User: The target is a gamma-glutamylcyclotransferase AIG2-like domain-containing protein.

Target sequence: MARRTGKKATQERLYIAYGSNLNLPQMERRCPTAKVVGSSEIKNYELLFRGVATVEPKEGASVPVLLWKIEALDEAALDRYEGWPHLYRKEMMDVELEGKRISAMVYVMNDVRFLGMPSESYYKVIEEGYQTAGFDTAVLEHALERTEEMMKQEESQYQQQRFHDLDGFHL

Starting minibinder: MSYFTQREFREVLSKLDKANKKEALEILEKLANSTPEPDKQTVAAFAILLKLVEIKFPLTPEEFKLLFSLYDRLVKAYER

Model: All structures and binding effects here are computed predictions rather than measurements.

User: What does threonine in place of Ala47, in binder helix 3, do?

Model: Predicted affinity is much lower. Ala47 touches target Leu87, whereas threonine meets Gly51 instead, and hydrogen bonds to target Glu154 and His86 disappear elsewhere. A polar, beta-branched residue may suit this helical position poorly.

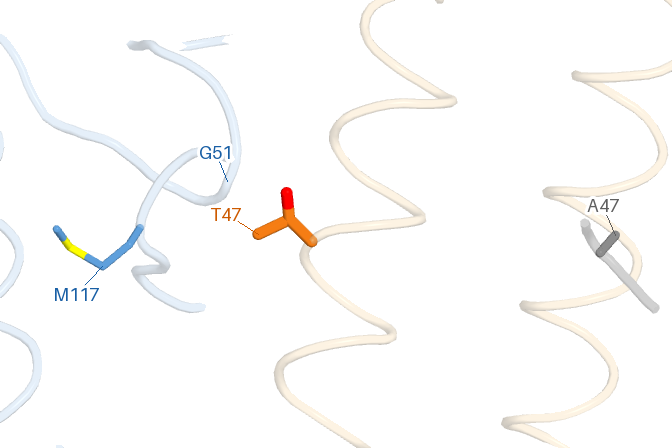
Threonine in place of Ala47 near target Gly51 and Met117, old binder overlaid on the new pose, with the old side chain gray, the new orange and target residues blue. Here and below, any dashes link polar atoms that lie close in one sampled model; a bond that most other predictions lack is treated as absent in the text.

User: And phenylalanine in place of Leu52, in the same helix?

Model: It is predicted to destabilize the complex greatly. Leucine nestles against target Val52 and Tyr122; the ring, probably the wrong shape, leaves both for Ser119.

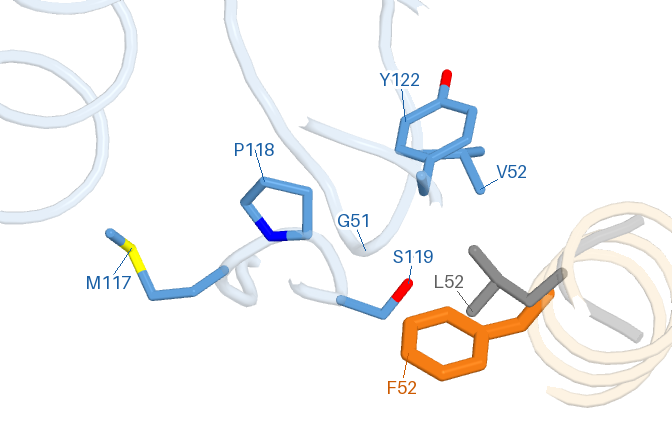
Phenylalanine in place of Leu52, with target Val52, Ser119 and Tyr122.

User: What about methionine in place of Gln41, proline in place of Lys51 and arginine in place of Lys56, all in helix 3?

Model: The modelled interface deteriorates sharply. Methionine loses glutamine's hydrogen bonds to the target backbone at Asp111 and Arg113. Proline drops the salt bridge to target Glu82 and may distort the helix, while arginine keeps lysine's contact with Ser121. The blame cannot be divided.

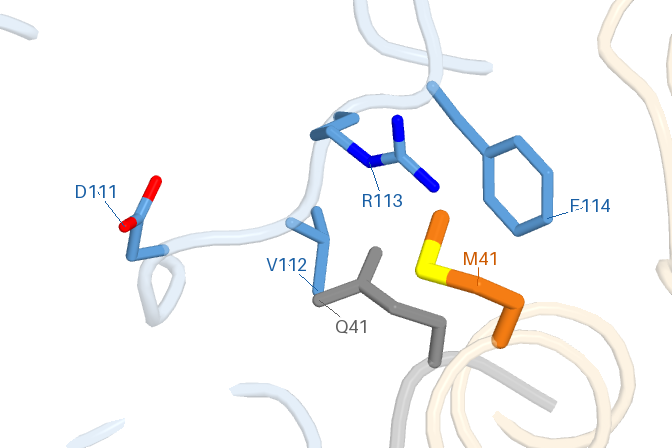
Methionine in place of Gln41, with target Asp111, Arg113 and Phe114.

User: Threonine in place of Ile55, also in helix 3?

Model: This variant is predicted to bind more tightly and becomes the running best. Threonine keeps isoleucine's contacts with target Tyr122 and Val125, adding a hydrogen bond to Tyr81 and, through its backbone, another to Gln26. This partly polar patch seems to suit a hydroxyl beside a methyl group.

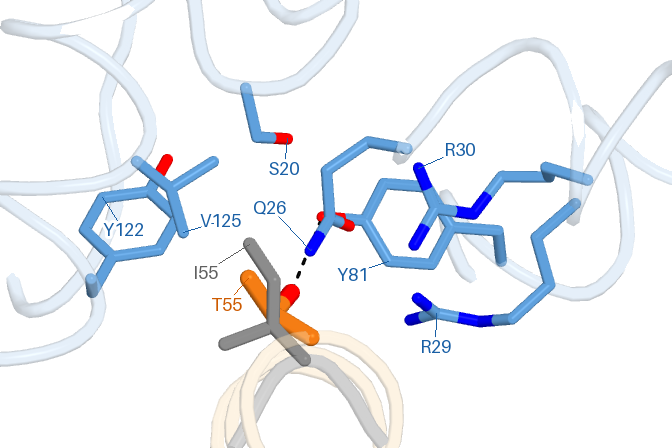
Threonine in place of Ile55, with target Gln26, Tyr81, Tyr122 and Val125.

User: Building on that, threonine in place of Ile48, serine in place of Lys51 and, in helix 4, methionine in place of Phe68?

Model: Predicted affinity is lower. Position 48 loses target Leu87, serine hydrogen-bonds to Tyr81 but gives up Glu82, and methionine lacks the ring's steady contact with Arg80. Reduced nonpolar burial is a plausible cause.

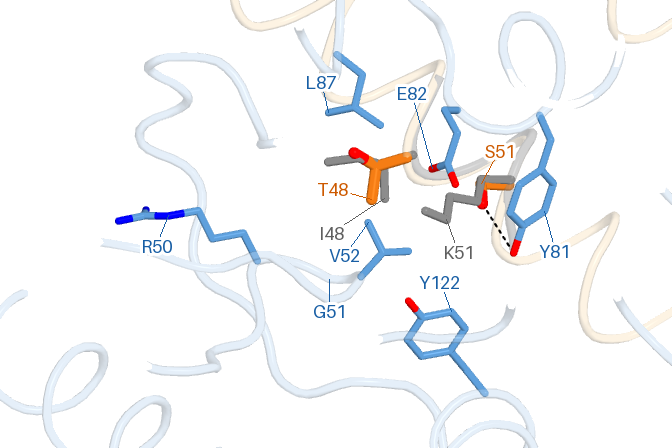
Threonine in place of Ile48 and serine in place of Lys51, with target Val52, Tyr81, Glu82 and Leu87.

User: Asparagine in place of Leu52?

Model: The variant is predicted to bind far more weakly, with no reliable placement on the target. An amide is probably a poor substitute for leucine against target Val52 and Tyr122.

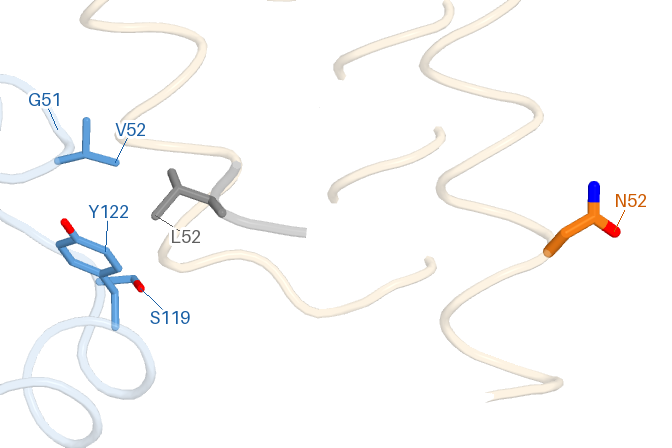
Asparagine in place of Leu52, overlaid on the earlier pose, with target Val52 and Tyr122.

User: Asparagine in place of Gln6 in helix 1, isoleucine in place of Lys51 and glutamine in place of Tyr78 in helix 4?

Model: Predicted affinity is about the same, so the running best stands. Asparagine preserves hydrogen bonds to target Arg113, Leu115 and Glu154. Isoleucine still touches Val52 and Tyr81 without a salt bridge, and position 78 lets go of His86. Neither loss looks decisive.

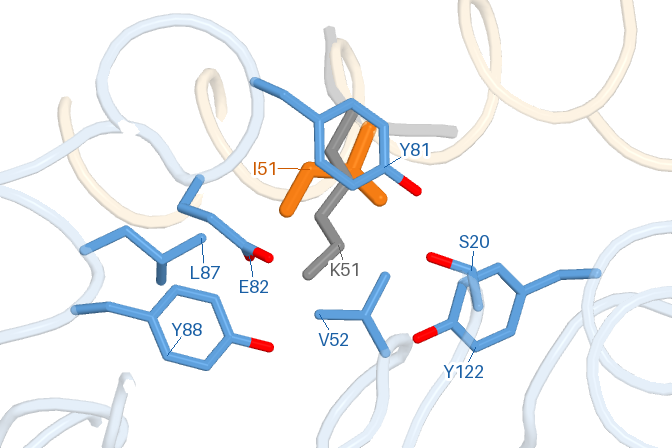
Isoleucine in place of Lys51, with target Val52, Tyr81 and Glu82.

User: Glutamate in place of Arg10 in helix 1, phenylalanine in place of Ala47 and serine in place of Tyr78?

Model: The modelled interface holds roughly level, and the edits are not kept. Glutamate forfeits arginine's bonds to target Leu115 and Glu154, and serine leaves His86. Phenylalanine extends from Leu87 to Gly83 and His86, perhaps compensating. Size alone therefore seems not to explain the threonine result at 47.

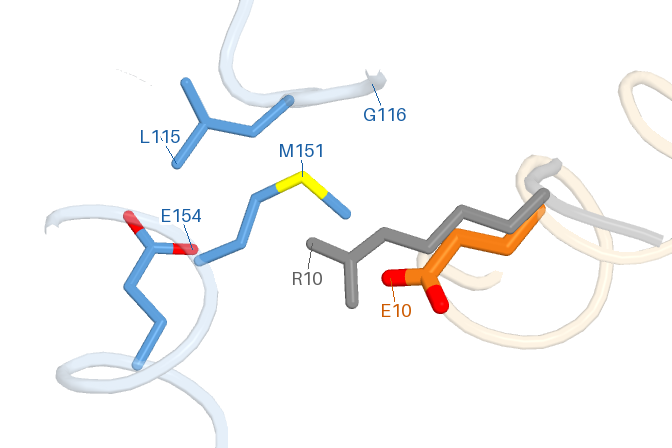
Glutamate in place of Arg10, with target Leu115, Met151 and Glu154.

User: Phenylalanine in place of Gln6 and leucine in place of Asp17, both in helix 1, with asparagine in place of Ala45 in helix 3?

Model: Together they are predicted to destabilize the complex. The binder shifts, and phenylalanine touches target Phe114 but cannot make glutamine's hydrogen bonds. Position 45 loses Phe114, while leucine stays against Ser119. No edit is isolated.

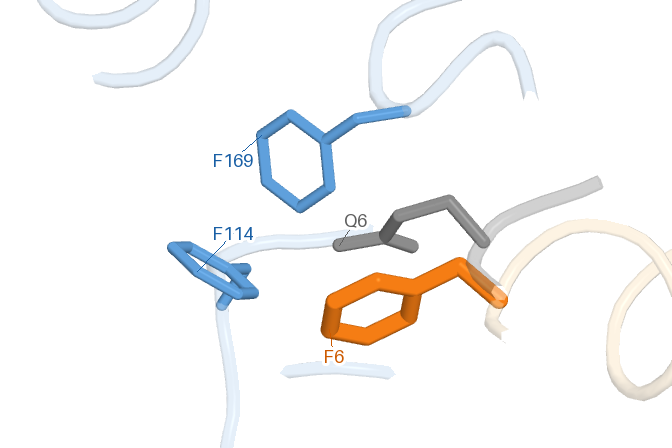
Phenylalanine in place of Gln6, old binder overlaid on the new pose, with target Phe114 and Phe169.

User: Serine in place of Phe9 in helix 1, leucine in place of Ala44 in helix 3 and alanine in place of Lys51?

Model: Weaker binding is predicted. Phe9 lies against target Arg50, Gly51, Phe114 and Leu115, whereas serine only grazes Leu115. Alanine retains just Tyr81. Leucine's fuller contact with His86, Leu87 and Val112 apparently cannot make up the difference.

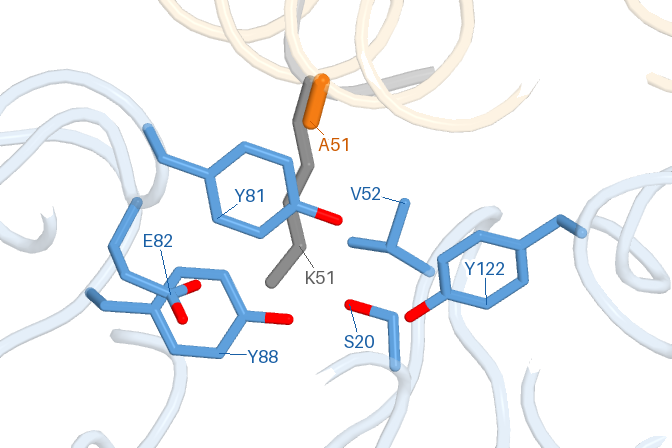
Alanine in place of Lys51, with target Val52, Tyr81 and Glu82.

User: Arginine in place of Leu52?

Model: Predicted affinity falls steeply, and the binder finds no dependable pose. With aromatic, polar and charged replacements all faring badly, target Val52 and Tyr122 appear to select for both leucine's shape and its hydrophobicity.

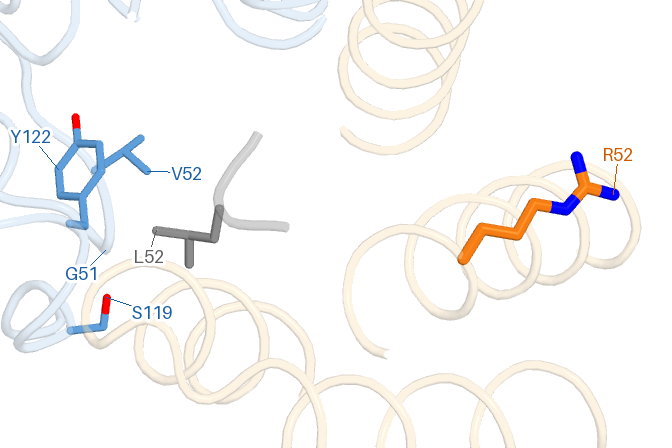
Arginine in place of Leu52, overlaid on the earlier pose, with target Val52 and Tyr122.

User: Glutamine in place of Ile48, histidine in place of Lys51 and tyrosine in place of Phe68?

Model: The modelled interface deteriorates badly, and the binder docks differently. Glutamine abandons target Gly51, Val52 and Leu87, histidine moves to Phe114, and tyrosine has no stable partner. Making position 48 polar is again a suspect, though unproven.

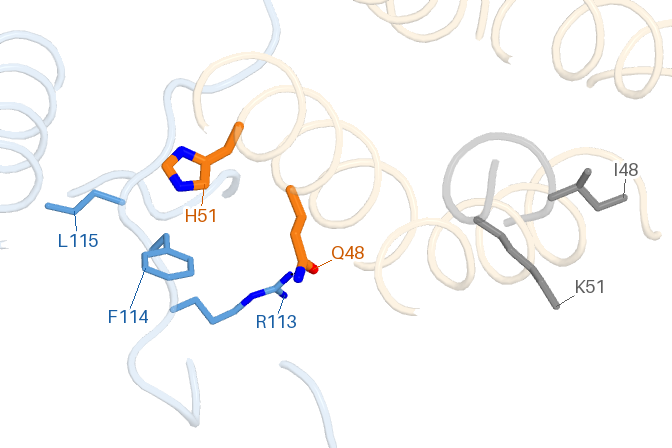
Histidine in place of Lys51 and glutamine in place of Ile48, old binder overlaid on the new pose, with target Arg113 and Phe114.

User: Threonine in place of Phe4 in the opening loop, isoleucine in place of Asp17 and serine in place of Ala44?

Model: These are predicted to destabilize the complex severely, leaving no trustworthy pose. Phe4 normally touches target Phe114, Asp17 touches Ser119, and Ala44 brushes His86, Leu87 and Val112. Those modest contacts do not explain so large a drop.

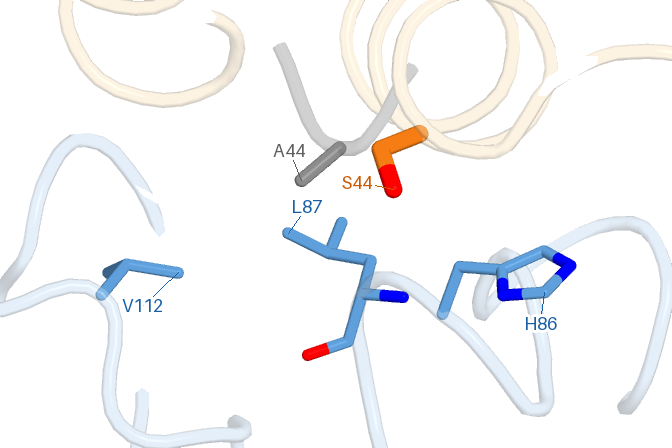
Serine in place of Ala44, with target His86, Leu87 and Val112.

User: Glutamine in place of Lys51, alone?

Model: Predicted affinity is essentially unchanged, and lysine stays. Glutamine still lies along target Val52 and Tyr81, hydrogen-bonding to Glu82 and the Tyr81 backbone. The positive charge appears dispensable.

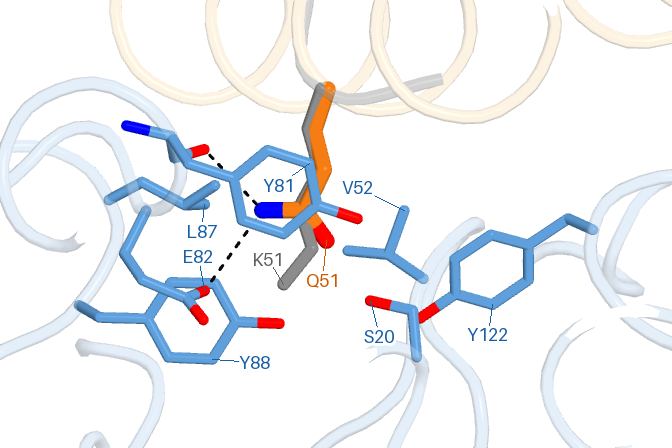
Glutamine in place of Lys51, with target Val52, Tyr81 and Glu82.

User: Asparagine in place of Glu54 and glycine in place of Lys56, both in helix 3, with tyrosine in place of Phe68?

Model: The modelled interface improves, making this the running best. Tyrosine keeps the contact with target Arg80 and adds a hydrogen bond to its backbone. Asparagine stays on Tyr81 but loses salt bridges to Arg29 and Arg30, and glycine only skims Ser121 and Tyr122. The new hydroxyl may help, but the credit belongs to the combination.

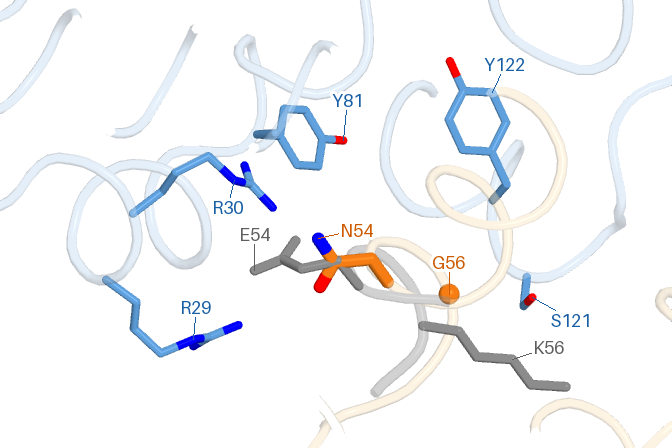
Asparagine in place of Glu54 and glycine in place of Lys56, with target Arg29, Arg30, Tyr81 and Ser121.

User: From there, leucine in place of Phe4, glutamine in place of Lys51 and, in helix 4, phenylalanine in place of Tyr71?

Model: The variant is predicted to bind about as tightly, so the running best remains. Leucine has less contact with target Phe114, and glutamine again hydrogen-bonds to Glu82. Phenylalanine trades a hydrogen bond to the Gly83 backbone for contact with His86.

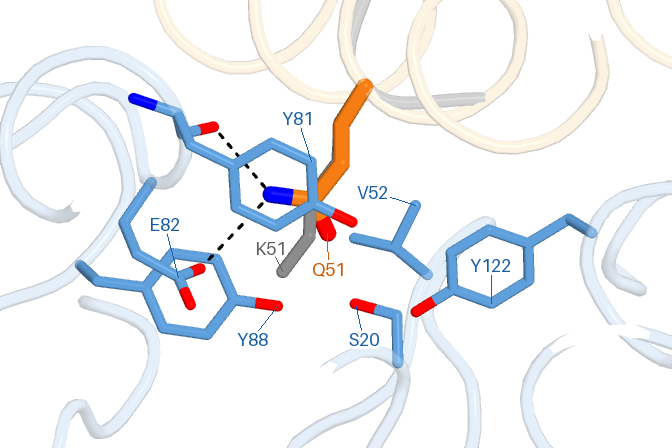
Glutamine in place of Lys51, with target Tyr81, Glu82 and Tyr88.

User: Which design is best overall, and what does this target want?

Model: The best carries Asn54, Thr55, Gly56 and Tyr68, with higher predicted affinity than the start and a confidently modelled interface.

Final sequence: MSYFTQREFREVLSKLDKANKKEALEILEKLANSTPEPDKQTVAAFAILLKLVNTGFPLTPEEFKLLYSLYDRLVKAYER

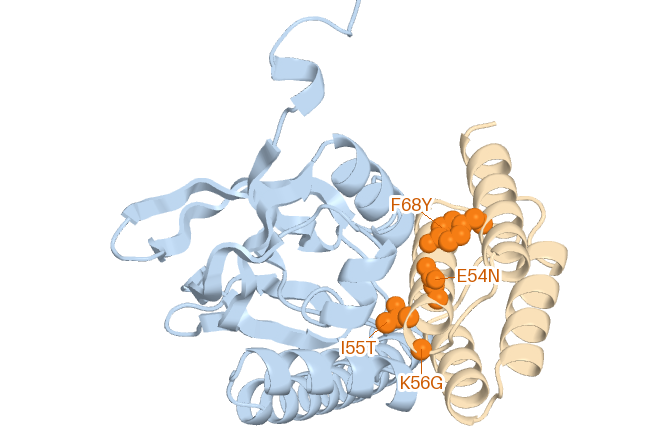
The final complex, target pale blue and binder pale orange, with side chains that differ from the start as orange spheres.

The predictions most clearly favor binder Leu52 against target Val52 and Tyr122, and Thr55 hydrogen-bonding to target Tyr81. Combined edits suggest keeping nonpolar Ile48 and Phe9 around target Gly51, amides at binder positions 6 and 41 for the target backbone near Arg113, and tyrosine at 68 against target Arg80.

Binder position 51 tolerates lysine, glutamine or isoleucine, and Tyr78 appears expendable. The predictions argue against phenylalanine, asparagine or arginine at 52 and threonine at 47 and, less certainly, against polar residues at 48 or proline within helix 3.